The target is a bacterial OB-fold nucleic acid binding domain-containing protein.

Target sequence: MKKSLISLFSMLIMSFSVHATEARIEAYKAPFHVGETVMACGKVAQVSQGKKSQYLNLDKSYPNQTLTILIWNRNLKPFEERFGKLDNLEDQKICVRGKITEYKNKLQIQVSNPQYLRLMK

Starting nanobody, numbered sequentially along its chain: QWQLVESGGGLVQAGGSLRLSCTASGFILSLFNVGWYRQTAGNEREWVAFITANGLLMYADSVKGRFTISRDNAKNTVYLQMNSLKPEDTAVYYCAASRKASGLTYEYWGQGTPVTVSS

The two are predicted to dock like this:
Amino acid sequence: MKKSLISLFSMLIMSFSVHATEARIEAYKAPFHVGETVMACGKVAQVSQGKKSQYLNLDKSYPNQTLTILIWNRNLKPFEERFGKLDNLEDQKICVRGKITEYKNKLQIQVSNPQYLRLMK
Amino acid sequence: QWQLVESGGGLVQAGGSLRLSCTASGFILSLFNVGWYRQTAGNEREWVAFITANGLLMYADSVKGRFTISRDNAKNTVYLQMNSLKPEDTAVYYCAASRKASGLTYEYWGQGTPVTVSS
């Protein structure tokens, strides 16, 4: 009973261990991680508003940004509750956990929950 | 020894062209995602052009239409053709290669090659 329970628990632990920790990268390395879930870190150079979304552009402003953090307006309220207006993040270093995708030769991470966005000091 | 070596940098007048080369030794570069980065004093590196092992091409907006990245697998080399150069393209250009295999990330950087574009 003890050994059987340890064996089952060991297999469950190995399952959690196979769920590997995301790589932490500086945003300028984003092109190497397209299609991967990472923690990407960089300075917010610009906060801008699209038709249905907010953008946090890392390192440089549009159109030369290294990586865009996209927050859909339908998900925006929890972010504003935590951070205030997103313009407050300009010039701040942030880390964002999410999947890097390519859209029209631009790299982005879509973030739906503020727990995946951390303000760094 | 595993290394990347850049070459082809130098001084050129605005409107001119340069071709940068990035040659790998000790590993097969075609298995890697390869990018060109550039850096000016006091600034972070910015990616310029990128080619995946599977052939996806990406360019920073500031160079799109002027720069072309390509591979020559027989020479274990990646090129950056830089046309219509502008003074704002002045930087140290770095080649970098990355591959993820068996849960490990392999990442290599060249030493950099300076490019100066005079007006």
């Amino acid at each position: 009973m003890k050994k059987s329970l340890i064996s089952l628990f060991s297999m469950l632990i190995m399952s959690f261990s196979v769920h590997a920790t995301e790589a932490r990268i500086e945003a300028y390395k984003a092109p190497f991680h397209v299609g991967e879930t990472v923690m990407a870190c960089g300075k917010v150079a610009q906060v801008s508003q699209g038709k249905k979304s907010q953008y946090l552009n890392l390192d440089k402003s549009y159109p030369n940004q290294t990586l865009t953090i996209l927050i859909w307006n339908r998900n925006l309220k929890p972010f504003e509750e935590r951070f205030g207006k997103l313009d407050n993040l300009e010039d701040q270093k942030i880390c964002v956990r999410g999947k890097i995708t390519e859209y029209k030769n631009k790299l982005q991470i879509q973030v739906s929950n503020p727990q995946y966005l951390r303000l760094m000091k | 020894q595993w290394q990347l070596v850049e070459s082809g940098g130098g001084l050129v007048q605005a409107g001119g062209s340069l071709r940068l080369s990035c040659t790998a030794s000790g590993f097969i570069l075609s298995l890697f995602n390869v990018g060109w980065y550039r850096q000016t004093a006091g600034n972070e590196r910015e990616w310029v052009a990128f080619i995946t092992a599977n052939g996806l091409l990406m360019y920073a907006d500031s160079v799109k239409g002027r720069f072309t990245i390509s591979r020559d697998n027989a020479k274990n080399t990646v090129y950056l053709q830089m046309n219509s150069l502008k003074p704002e393209d002045t930087a140290v250009y770095y080649c970098a290669a990355s591959r993820k295999a068996s849960g490990l990330t392999y990442e290599y950087w060249g030493q950099g090659t300076p490019v100066t574009v005079s007006s």

Every structure and binding effect here is a computed prediction rather than a measurement.

## Mutant 1

Together, p.Gly35Glu, p.Phe50Leu, p.Leu57Val and p.Tyr59Asp yielded a far looser predicted binder than the starting design. In the binder's CDR2, Phe50 had rested against target Pro31 and Phe32, while Tyr59 hydrogen-bonded through its backbone to target Asn105. Binder Leu57 only grazed that asparagine, and Gly35 had no lasting contact. The mutant could not be placed reliably. Losing an aromatic ring or adding negative charges may have hurt, but the effects were inseparable.

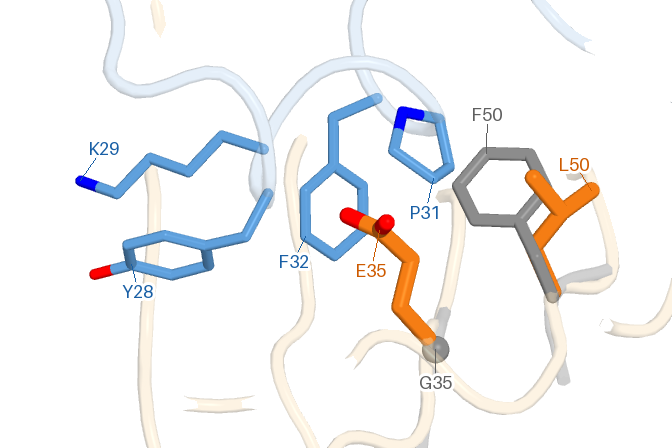
Mutations p.Phe50Leu and p.Gly35Glu are overlaid on the earlier pose, with old side chains gray, new ones orange, and target Tyr28, Lys29, Pro31 and Phe32 blue. Dashes in these pictures mark polar contacts in a single prediction; the text goes by what most predictions agree on, which may be fewer bonds.

## Mutant 2

For the binder carrying p.Met58Lys, predicted association was strongly disfavored relative to the running best. This CDR2 methionine had lain against target Val34 and Leu107, and no dependable pose emerged with lysine. The two side chains are similarly long and flexible, so the likely problem was placing a charge against a hydrophobic patch.

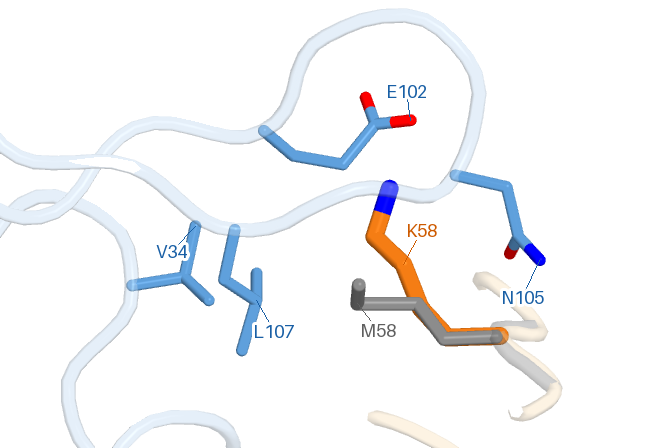
Mutation p.Met58Lys is overlaid on the earlier pose beside target Val34, Glu102, Asn105 and Leu107.

## Mutant 3

Predicted affinity following p.Asn33Leu, p.Phe50Asp, p.Ala97Ile and p.Lys100Asn turned out far lower. Binder Asn33 and Phe50 had both pressed against target Phe32. In CDR3, Ala97 had brushed the same ring, and Lys100 had brushed target Glu36. The new binding geometry was uncertain. Aspartate beside a nonpolar surface was a plausible culprit, although it was never tested alone.

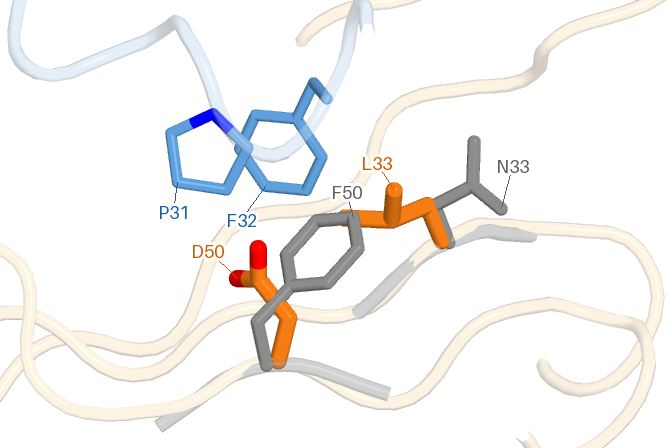
Mutations p.Phe50Asp and p.Asn33Leu are overlaid on the earlier pose near target Pro31 and Phe32.

## Mutant 4

The p.Phe32Tyr variant was predicted to engage the target about as strongly as the running best did. The binder's own Phe32, in CDR1, made no persistent target contact, and neither did tyrosine. The added hydroxyl apparently found no partner, and the mutation was not kept.

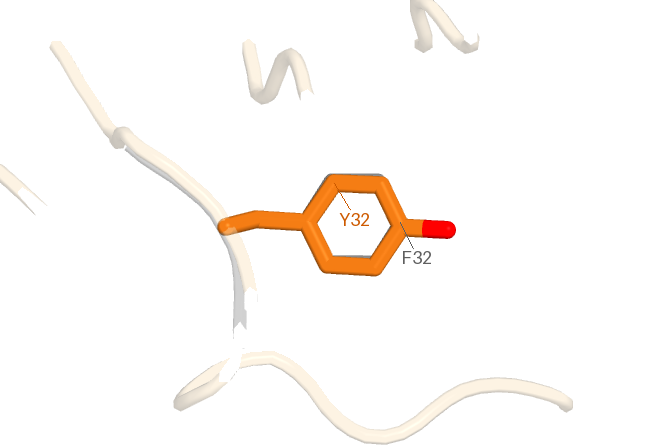
Mutation p.Phe32Tyr is shown with the old binder overlaid on the new pose and no target residue near enough to draw.

## Mutant 5

Comparing p.Ser98Gly with the running best gave a near tie in predicted binding. Removing this CDR3 side chain left only a glancing contact with target Phe32, while binder Glu107 and Trp109 gained contact with that ring. These changes may have offset each other. The starting design remained the running best.

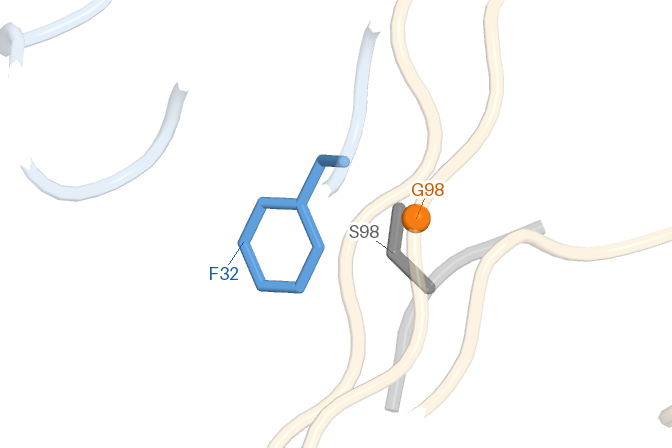
Mutation p.Ser98Gly is shown beside target Phe32.

## Mutant 6

With p.Thr52Leu, predicted target binding was enhanced. The CDR2 threonine had made no stable contact, whereas the longer, nonpolar leucine reached target Val34, probably extending the hydrophobic interface. The pose also shifted: binder Lys100 settled against target Glu36, and binder Glu107 and Trp109 met target Phe32, while Glu107 lost its packing against target Lys29. This mutant became the running best.

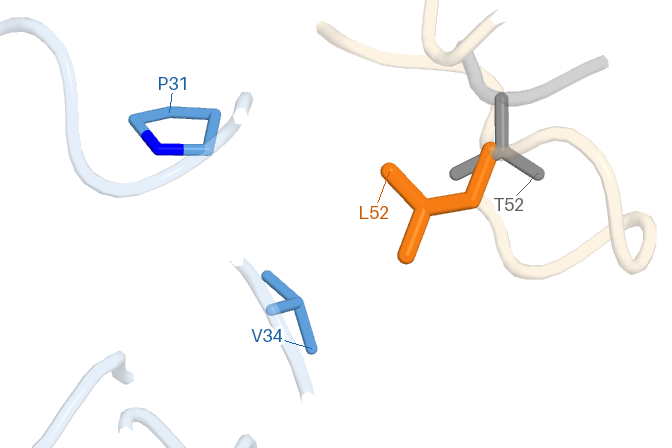
Mutation p.Thr52Leu is shown with target Pro31 and Val34.

## Mutant 7

Applied together, p.Phe50Arg, p.Tyr59Asp, p.Ser98Arg and p.Gly103Ser yielded a far looser predicted binder. Binder Phe50 and Ser98 had both touched target Phe32, binder Tyr59 had bonded through its backbone to target Asn105, and binder Gly103 had no regular partner. No reliable pose remained. Crowding bulky, charged arginines around a hydrophobic ring could explain the loss, but no single mutation could be blamed.

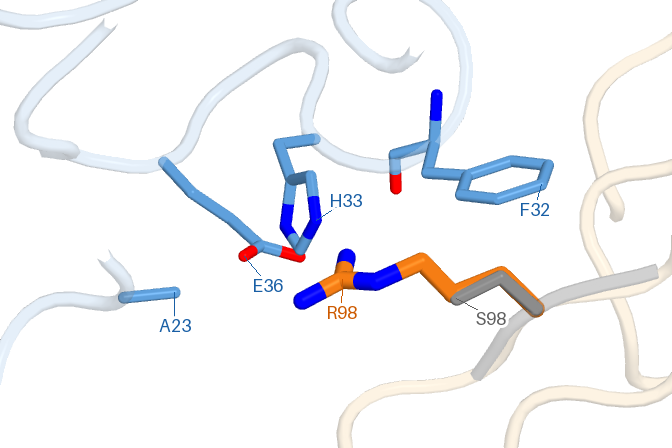
Mutation p.Ser98Arg is overlaid on the earlier pose among target Ala23, Phe32, His33 and Glu36.

## Mutant 8

For the binder carrying p.Met58Tyr, modelled association was disfavored relative to the running best. Binder Met58 had by now nestled among target Pro31, Val34, Glu102 and Leu107. The tyrosine variant's placement was uncertain, but a broad, rigid ring presumably fitted this site less well than an aliphatic chain.

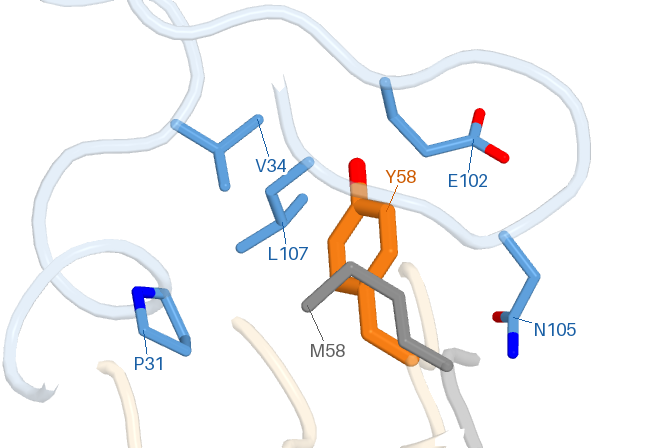
Mutation p.Met58Tyr is shown among target Pro31, Val34, Glu102, Asn105 and Leu107.

## Mutant 9

Computed affinity following p.Ala96Tyr turned out far lower. At the base of CDR3, alanine's methyl group had already reached target Phe32. Tyrosine gave no trustworthy pose, which suggested that there was too little room for a large side chain.

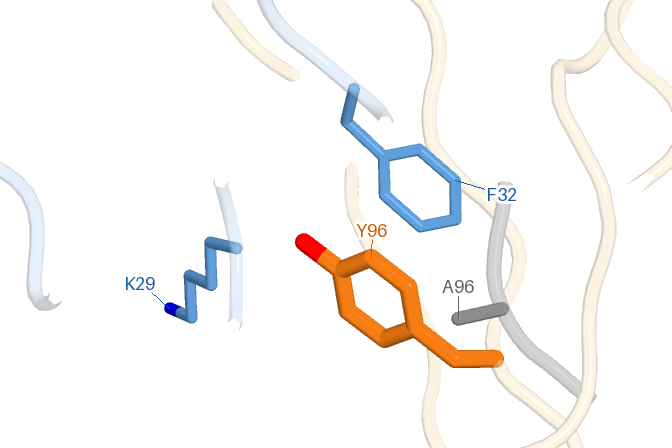
Mutation p.Ala96Tyr is shown beside target Lys29 and Phe32.

## Mutant 10

In the model, the p.Asn33Ile variant engaged the target about as strongly as the running best did. This CDR1 position traded a hydrogen bond to the backbone of target Phe32 for nonpolar contact with the same residue. Among other adjustments, binder Lys100 exchanged packing against target Glu36 for a salt bridge. The trades appeared to balance, and asparagine stayed.

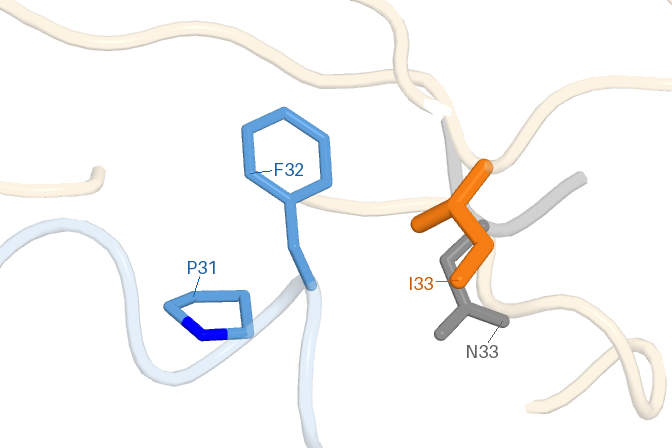
Mutation p.Asn33Ile is shown with target Pro31 and Phe32.

## Mutant 11

Between p.Leu57Gly and the running best, the predicted binding advantage went to the running best. Binder Leu57 had scarcely touched target Asn105, and the mutant lacked a clear pose, so contacts did not explain the loss. Glycine may have made CDR2 too flexible to hold neighboring residues in place.

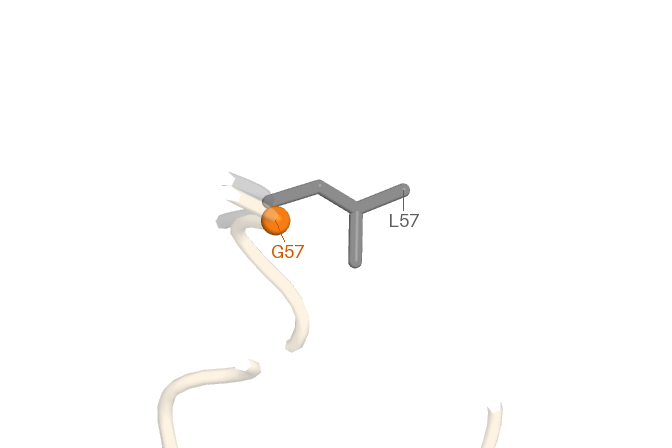
Mutation p.Leu57Gly is shown with no target residue close enough to draw.

## Mutant 12

With p.Met58Leu, computed target binding was enhanced. Methionine had touched target Pro31, Val34, Glu102 and Leu107, while leucine retained only Leu107, so the contacts alone did not account for the gain. Leucine is nonpolar and has less flexibility to lose on binding, which may have helped. It joined p.Thr52Leu in the running best.

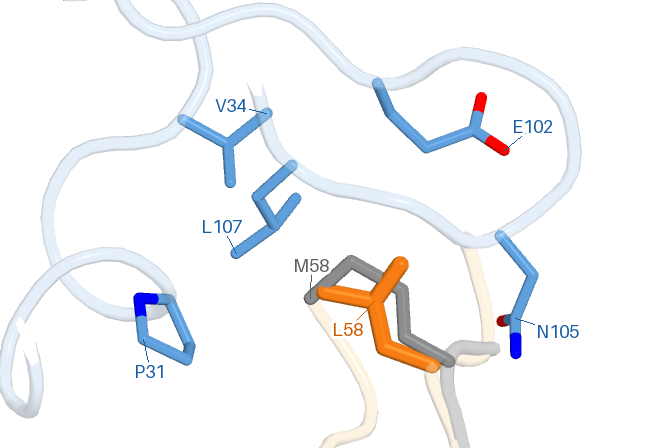
Mutation p.Met58Leu is shown among target Pro31, Val34, Glu102, Asn105 and Leu107.

## Mutant 13

Applied to this binder, p.Glu107Lys yielded far looser predicted binding. The CDR3 glutamate had formed a salt bridge with target Lys29 and leaned against target Phe32. The mutant could not be positioned with confidence, probably because reversing the charge turned attraction into repulsion.

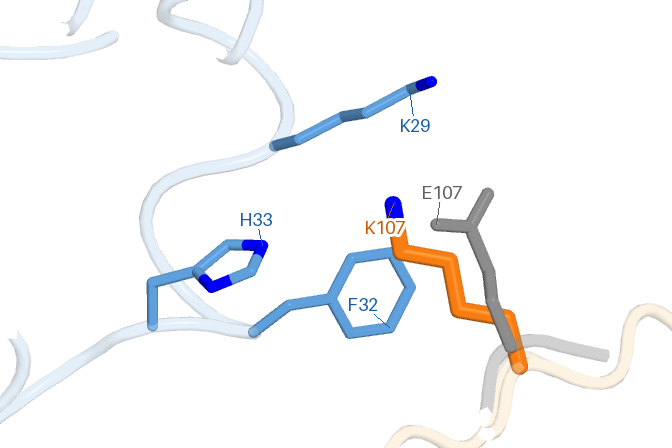
Mutation p.Glu107Lys is shown near target Lys29, Phe32 and His33.

## Mutant 14

For the binder carrying p.Ser30Arg, p.Ser98Leu, p.Ser102Gly and p.Tyr108Ser, predicted association was favored over the running best. In CDR3, Leu98 kept serine's contact with target Phe32 and also reached His33, while Ser108 met target Phe16 where tyrosine had lacked a steady partner. Binder positions 30 and 102 made no lasting contact before or after.

The pose shifted, bringing binder Trp2 and Phe27 onto target Phe16. Binder Asn33 gained packing against target Phe32 as binder Glu107 and Trp109 lost theirs. Broader hydrophobic coverage may have driven the gain, although no mutation could be credited alone. All four were carried forward.

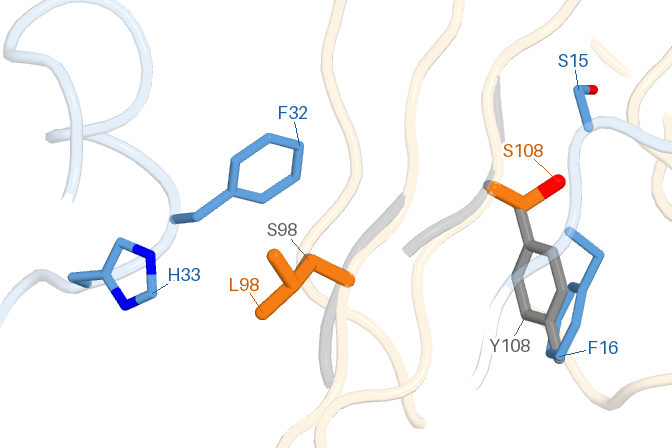
Mutations p.Ser98Leu and p.Tyr108Ser are shown near target Ser15, Phe16, Phe32 and His33, with the old binder overlaid on the new pose.

## Mutant 15

Predicted affinity following p.Leu98Trp turned out essentially unchanged. Tryptophan kept leucine's contacts with target Phe32 and His33 and extended to Glu36. Binder Glu107 and Trp109 returned to target Phe32, but other contacts disappeared, including binder Phe27 with target Phe16, and binder Glu44 approached the like-charged target Glu26. The extra bulk seemed only to redistribute contacts, and leucine stayed.

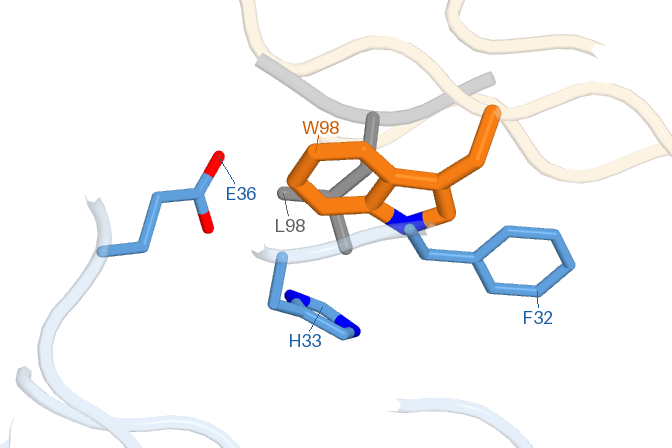
Mutation p.Leu98Trp is shown with target Phe32, His33 and Glu36.

## Mutant 16

The p.Lys100Phe variant was predicted to engage the target less strongly than the running best did. This CDR3 lysine had lain along target Thr21 and Glu36, making a salt bridge to that glutamate and a hydrogen bond to target His33. Phenylalanine could supply neither bond and merely skimmed Glu36, which likely explained the loss. As the pose shifted, binder Trp2 and Phe27 left target Phe16, and binder Gly103 lost its backbone-to-backbone hydrogen bond with target Thr21.

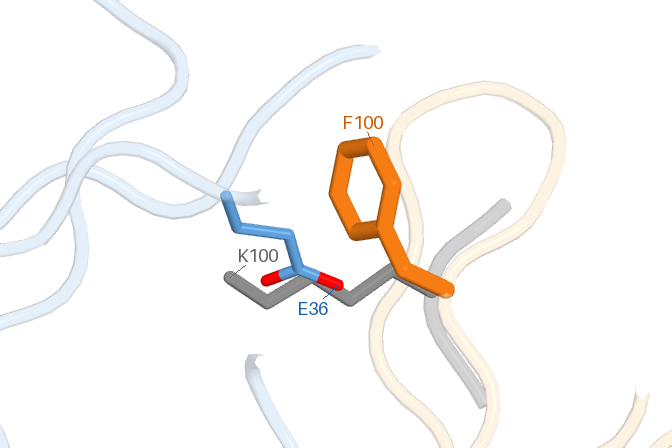
Mutation p.Lys100Phe is shown beside target Glu36, with the old binder overlaid on the new pose.

## The overall best

Mutant 14 ranked highest, with a confidently modelled interface and far better predicted binding than the start. It carried p.Ser30Arg, p.Thr52Leu, p.Met58Leu, p.Ser98Leu, p.Ser102Gly and p.Tyr108Ser.

Final sequence: QWQLVESGGGLVQAGGSLRLSCTASGFILRLFNVGWYRQTAGNEREWVAFILANGLLLYADSVKGRFTISRDNAKNTVYLQMNSLKPEDTAVYYCAALRKAGGLTYESWGQGTPVTVSS

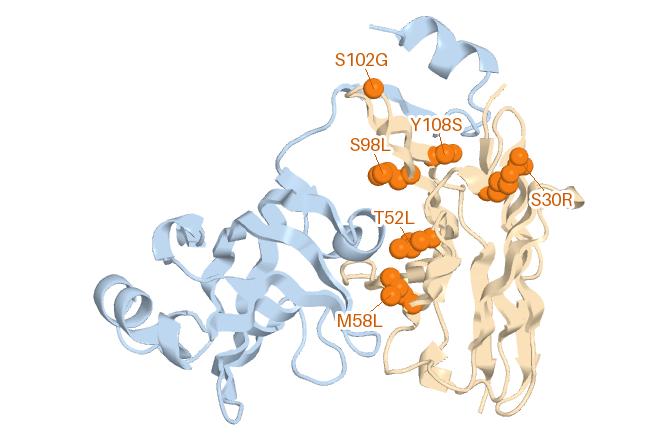
The whole final complex shows the target in pale blue and the binder in pale orange, with side chains that differ from the start as orange spheres.

## What the predictions favored

The predictions favored a binder that covered target Tyr28, Pro31, Phe32, Val34 and Leu107 with well-fitted hydrophobic side chains. Binder Tyr37, Trp47, Phe50 and Trp109 supplied aromatic rings, with leucine preferred at 52 and 58 and a small alanine at 96. Binder position 98 tolerated a range of uncharged side chains, and 33 accepted asparagine or isoleucine.

Around that patch, the models favored complementary charges: binder Glu107 facing target Lys29, and binder Lys100 facing target Glu36. Binder Glu46 and Asp61 paired with target Lys60 and Lys106, respectively, but were never varied. Binder residues 103 to 109 also ran alongside target Ser15 to Thr21, joined by backbone hydrogen bonds, while binder aromatics gathered around target Phe16.

The predictions argued against lysine or tyrosine at binder position 58, a bulky ring at 96, glycine at 57, phenylalanine at 100 and a positive charge at 107. Replacing binder Phe50, or introducing Asp59 or Arg98, also looked risky, although that evidence came only from combined mutations.